Researcher: The target is the proteic killer suppression protein from Bradyrhizobium: MIRNFKGKFAEPILQGRRVPKGFPANLAKVARRKLIMVDAATFLEALNSPPGNRLEALRGDLAGKHSIRINDQWRVVFRWTDAGPEDVEMIDYH

The starting minibinder is: MSEGERERVRRDFIRNVLTKVKGIIARGESLIDEAEELKEKYRNDPEKYAEKLIEYTNEFIGAARIYIREIEELIEDFRRKMQ

Folding the sequences together gives this model.
Amino acid sequence: MIRNFKGKFAEPILQGRRVPKGFPANLAKVARRKLIMVDAATFLEALNSPPGNRLEALRGDLAGKHSIRINDQWRVVFRWTDAGPEDVEMIDYH
Amino acid sequence: MSEGERERVRRDFIRNVLTKVKGIIARGESLIDEAEELKEKYRNDPEKYAEKLIEYTNEFIGAARIYIREIEELIEDFRRKMQ
């Protein structure tokens, strides 16, 4: 289960609350599904499925984190730990 | 076990089970959306569409079986702790 969040978007969207300004409201339903998958996952590799997740290990300033796809522009980014996903946030990743 | 510990064990059990059930539902909803995308991608190749849908459905079945086993384990562990 998710240990903590970063940014303004992920926690309200997972909880089904009003979509914060700056996140596309039309993506909220898909984003919530992706966050639920991260919250439910027992192993990092479980997030390889479904294939549309496009699970990816990130590099550079985000080294040590992973992402799954919301659409071509937005991703859920997180650090996977033995205690669960940490620093879960949604990033505009054009 | 103290009353506070029993309450915490009960709360954690409920949250963990519902998280796994939500996980199954979210994966099923995503399968439906991805199947619609496959249908458009392979609209001129119905045999390839069916092949991909079987592949994605089998991945969903595999994931769901794992979550079901985890839920069964949570129920068993809860029964042991509370008895």

Modeller: Every structure and every effect on binding here comes from computation, not experiment.

Researcher: The binder's R27, in helix 1, hydrogen-bonds to the backbone of the target's A46 and S49. What's the binding outcome of R27->H?

Modeller: A predicted improvement, so this becomes the current lead. Histidine hydrogen-bonds to S49 and packs against both S49 and P50. Its compact ring may suit this loop by combining a polar contact with a flat packing surface.

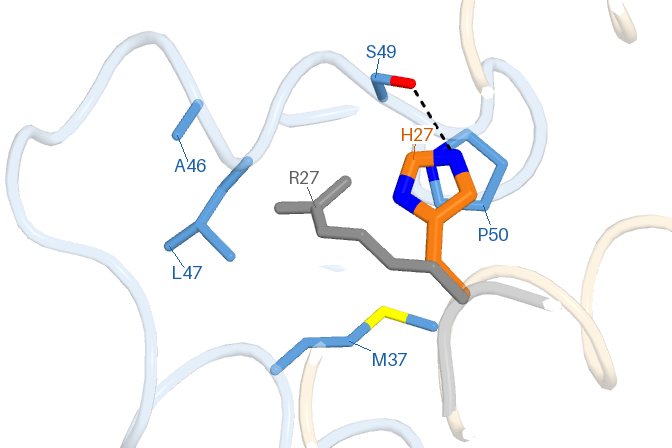
R27->H beside target M37, A46, L47, S49 and P50, with the old side chain gray, the new one orange and target residues blue. In every panel, a dashed line is a polar contact in that particular model; the discussion ignores those that don't recur across predictions.

Researcher: In helix 2, the binder's I66 rests against the target's F43. Summarise the consequence of I66->W.

Modeller: Predicted binding is essentially unaltered, so I66 stays. Tryptophan also rests on F43, while contacts around the binder's H27 rearrange. The larger ring finds no additional partner, which may be why it adds nothing.

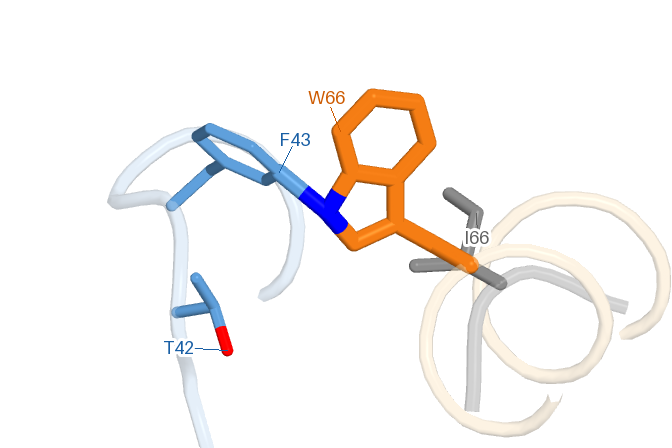
I66->W with target T42 and F43.

Researcher: The binder's E59, also in helix 2, lies against the target's P51. Characterise the outcome of E59->G.

Modeller: Improved binding is predicted, and G59 joins the current lead. Glycine only grazes the target's S49, while the binder's E34 gains packing on the target's G52. Removing a charged side chain from beside proline may let the surfaces settle together, though the contacts don't establish that.

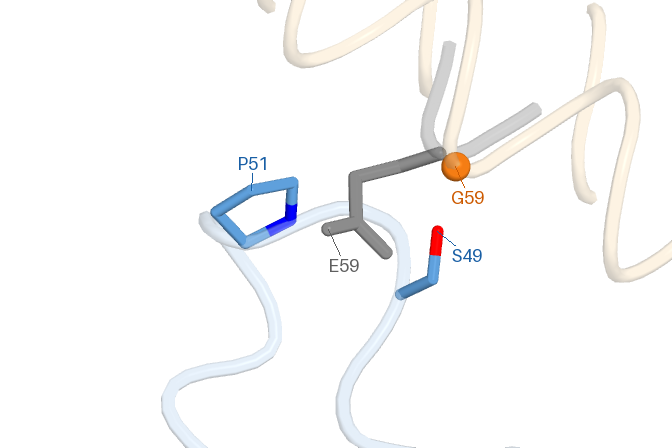
E59->G with target S49 and P51.

Researcher: The binder's S30, in helix 1, just brushes the target's R33, K34, M37 and P50. Tighter or looser after S30->E?

Modeller: Looser, by prediction, so serine stays. Glutamate forms salt bridges with the target's R33 and K34 and packs on R33, M37 and P50. But the binder's H27 loses its hold on S49, and its E34 comes off P50. The longer side chain seems to gain charge pairs at the expense of its neighbours' fit.

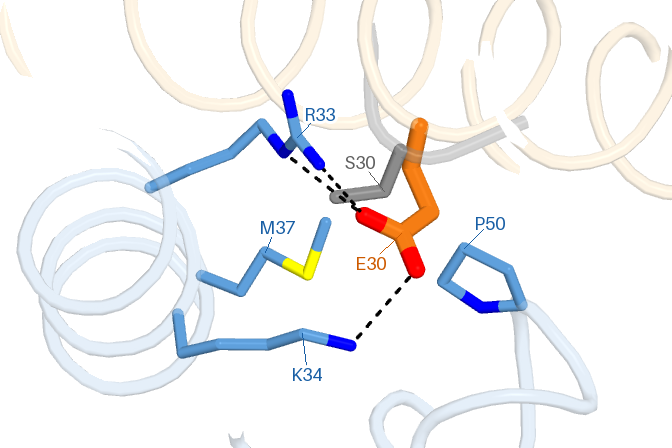
S30->E with target R33, K34, M37 and P50.

Researcher: Next door, the binder's E29 leans on the target's R33. Does E29->D weaken or strengthen binding?

Modeller: Neither; the prediction holds steady, and we keep E29. Aspartate still packs on R33 and adds a hydrogen bond to it through its own backbone. Either acid appears adequate beside this arginine.

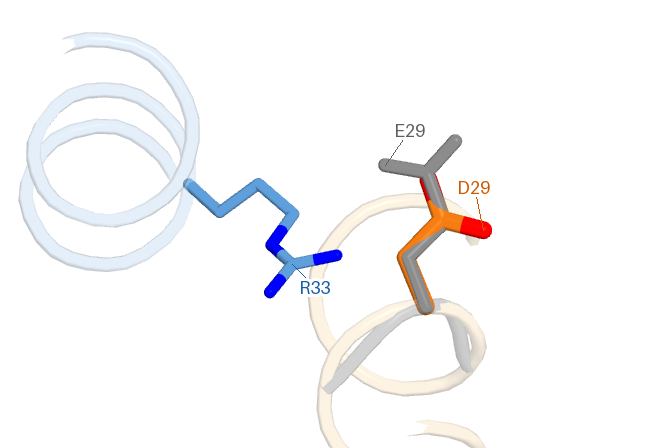
E29->D with target R33.

Researcher: The binder's E34, in helix 1, packs on the target's P50 and G52 and hydrogen-bonds to the G52 backbone. What comes of E34->D?

Modeller: A large reduction in predicted binding, so E34 remains. Aspartate scarcely reaches P50 or G52, the hydrogen bond disappears, and the binder's H27 loses its contacts with S49 and P50. The charge is the same, so glutamate's extra carbon of reach is probably what matters.

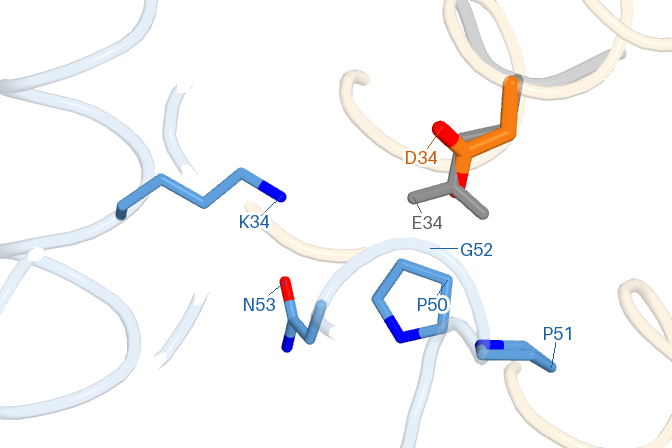
E34->D with target K34, P50, P51, G52 and N53.

Researcher: The binder's H27 hydrogen-bonds to the target's S49 and packs on S49 and P50. Sum up the consequence of H27->A.

Modeller: Sharply reduced binding in the model; the current lead keeps histidine. Alanine makes only glancing contact with the target's M37 and P50. A new hydrogen bond from the binder's G59 backbone to S49 doesn't compensate. Position 27 seems to need a side chain that can reach the loop and bond to it.

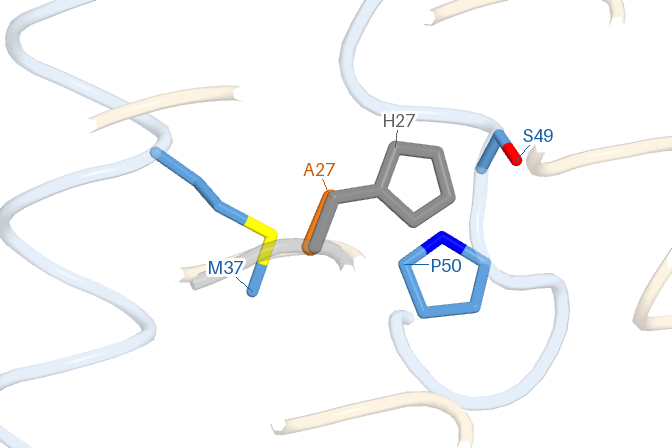
H27->A with target M37, S49 and P50.

Researcher: The binder's A26, in helix 1, sits against the target's R33 and I36. How would you characterise A26->I?

Modeller: Predicted binding is severely impaired, so alanine stays. Isoleucine adds packing on the target's M37, but the binder's T19 loses the target's D39, and its K20 loses hydrogen bonds to A40 and T42. Extra bulk between the two helices probably shifts the binder and loosens contacts further along.

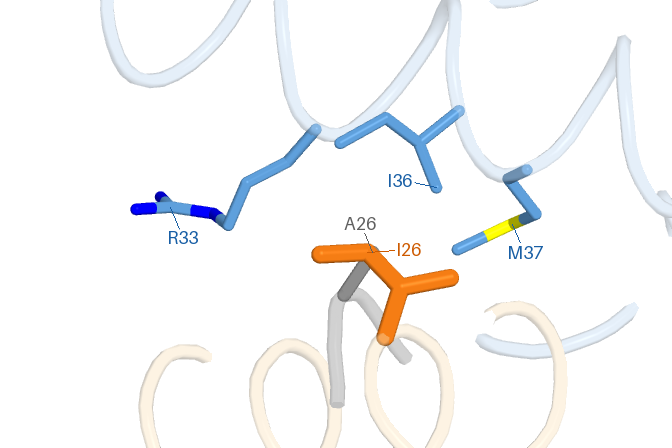
A26->I with target R33, I36 and M37.

Researcher: Earlier in helix 1, the binder's T19 packs on the target's M1, D39 and A40. Tighter or looser with T19->I?

Modeller: Neither, really, in the prediction, and T19 is retained. Isoleucine touches the same residues. Both side chains branch near the backbone, so shape may count for more here than threonine's hydroxyl.

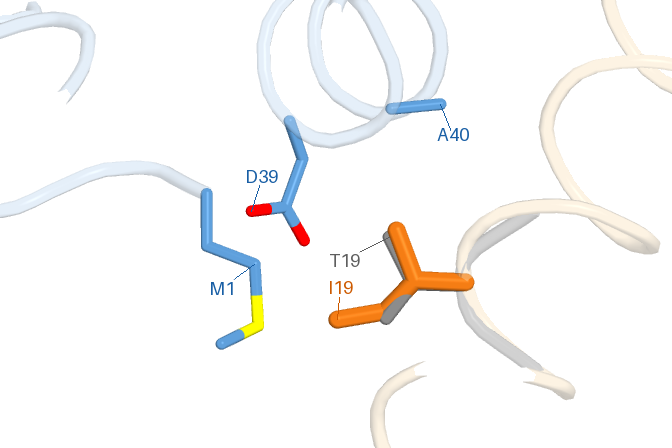
T19->I with target M1, D39 and A40.

Researcher: Back to the binder's A26, against the target's R33 and I36. Does A26->L weaken or strengthen binding?

Modeller: It's predicted to weaken it greatly, and the substitution is dropped. The model can't place this binder reliably, so there are no contacts to interpret. Crowding would be consistent with the isoleucine round, but that is an inference.

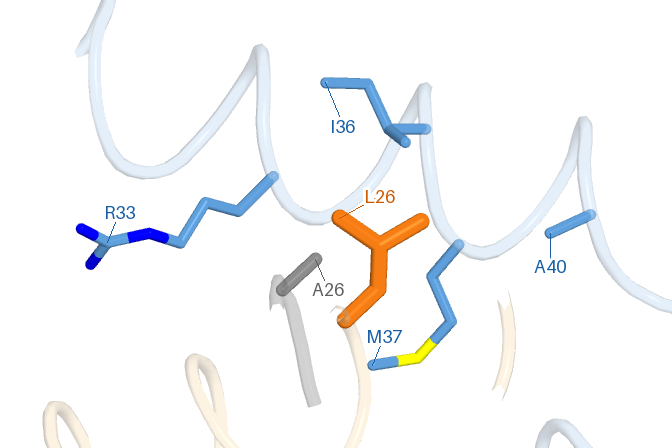
A26->L with target R33, I36, M37 and A40.

Researcher: The binder's A63, in helix 2, has no lasting contact with the target. What's the outcome of A63->I?

Modeller: An improvement in predicted binding, and I63 enters the current lead. Isoleucine reaches the target's F43 and A46, and the binder's S30 now packs on P50. The larger hydrophobic side chain probably covers a nonpolar patch that alanine is too short to reach.

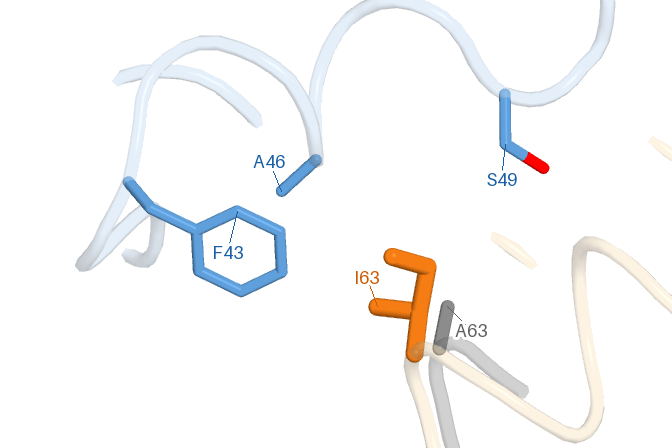
A63->I with target F43, A46 and S49.

Researcher: The binder's K20, in helix 1, hydrogen-bonds to the target's T42 and the backbone of A40. Summarise the effect of K20->H.

Modeller: Computed binding is about the same, so lysine stays. Histidine gives up both bonds and only skims T42, and the binder's A26 loses contact with the target's R33. Those bonds may contribute little overall, perhaps because water competes for them. Their loss alone is therefore unlikely to explain the A26->I result.

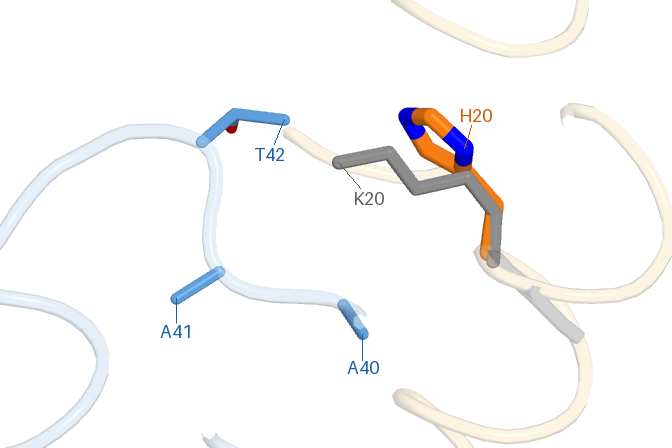
K20->H with target A40, A41 and T42.

Researcher: The binder's I66 still rests on the target's F43. Characterise the outcome of I66->V.

Modeller: Effectively unchanged binding is predicted, and we keep isoleucine. Valine maintains the F43 contact. With valine, isoleucine and tryptophan all comparable, this position seems to accept hydrophobic side chains of very different sizes.

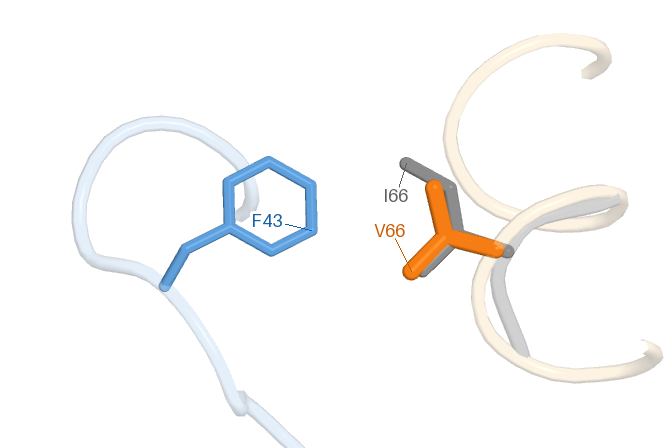
I66->V with target F43.

Researcher: The binder's R15, in helix 1, lies against the target's M1. Is binding tighter or looser after R15->V?

Modeller: Neither, according to the model, so R15 stays. Valine packs on M1 too, suggesting that the contact relies on side-chain carbons and doesn't need a positive charge.

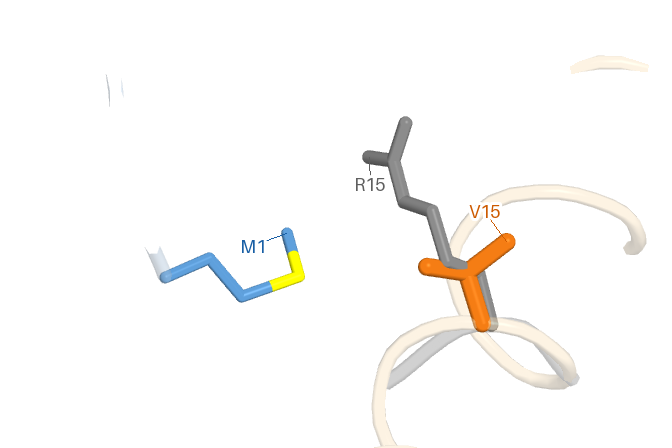
R15->V with target M1.

Researcher: Consider the binder's A26 again, packed on the target's R33 and I36. Does A26->Y strengthen or weaken binding?

Modeller: It weakens predicted binding, so A26 remains. Tyrosine touches the same residues, and the contacts don't explain the loss. Every larger residue tried here does worse than alanine, which suggests limited room. Tyrosine costs less than isoleucine or leucine, though, so size isn't the whole explanation.

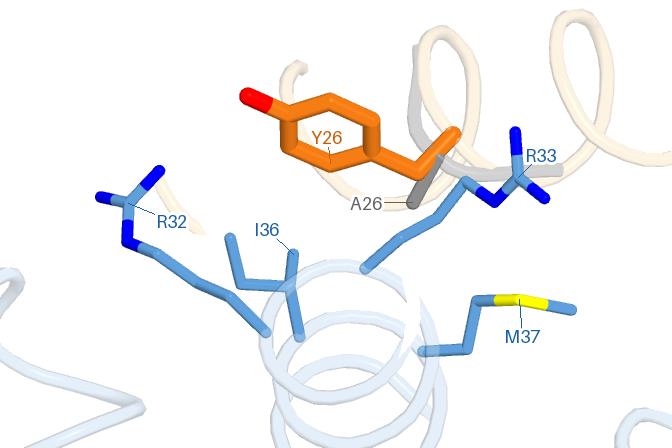
A26->Y with target R32, R33, I36 and M37.

Researcher: In the current lead, the binder's H27 packs on the target's M37 and hydrogen-bonds to the S49 backbone. What's the outcome of H27->K?

Modeller: No meaningful shift is predicted, and histidine stays. Lysine preserves both contacts and adds a hydrogen bond to the target's A46 backbone. So a ring isn't essential, and reach with a hydrogen-bond donor looks like the shared requirement. Arginine offers those too, and why it trails histidine in the earlier round remains uncertain.

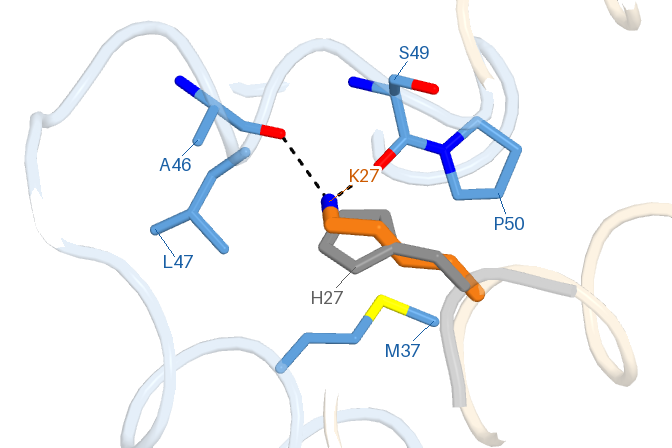
H27->K with target M37, A46, L47, S49 and P50.

Researcher: The binder's R15 packs on the target's M1. Summarise the consequence of R15->K.

Modeller: Practically unaltered binding in the prediction, so arginine is kept. Lysine lies against M1 as arginine and valine do, which again points to an undemanding contact.

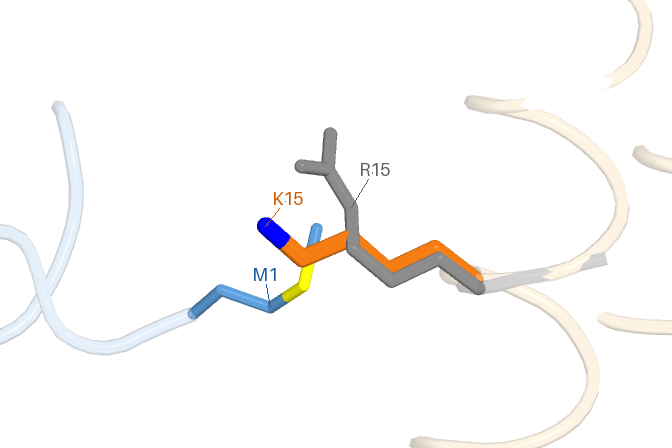
R15->K with target M1.

Researcher: Which design comes out best, and what does this target want from a binder?

Modeller: The best carries R27->H + E59->G + A63->I. It has a confidently modelled interface and far better predicted binding than the starting design: MSEGERERVRRDFIRNVLTKVKGIIAHGESLIDEAEELKEKYRNDPEKYAEKLIEYTNGFIGIARIYIREIEELIEDFRRKMQ

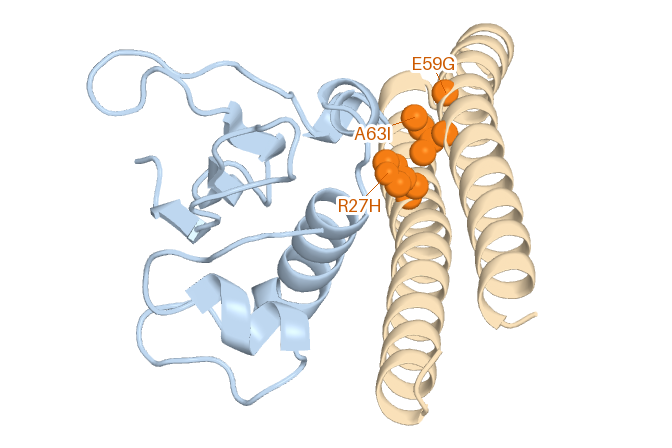
The whole final complex, with the target pale blue, the binder pale orange and the side chains that differ from the start as orange spheres.

Modeller: The predictions favor a close fit between the binder's helix 1 and the target's surface from R33 to G52. Binder positions 26, 27 and 34 are the most sensitive of those tested. They call for a small alanine at 26 against R33 and I36, histidine or lysine at 27 to bond with S49, and glutamate at 34 to reach the G52 backbone.

In helix 2, the predictions favor isoleucine at 63 over the target's F43 and A46, and glycine over glutamate at 59. Binder positions 15, 19, 20, 29 and 66 tolerate the substitutions tried. The binder's D33, Y56, Y67 and E70 also contact the target, but their importance is untested.

Avoid adding bulk at 26, trimming 27 to alanine, shortening the acid at 34, or placing glutamate at 30, where even new salt bridges come with weaker predicted binding.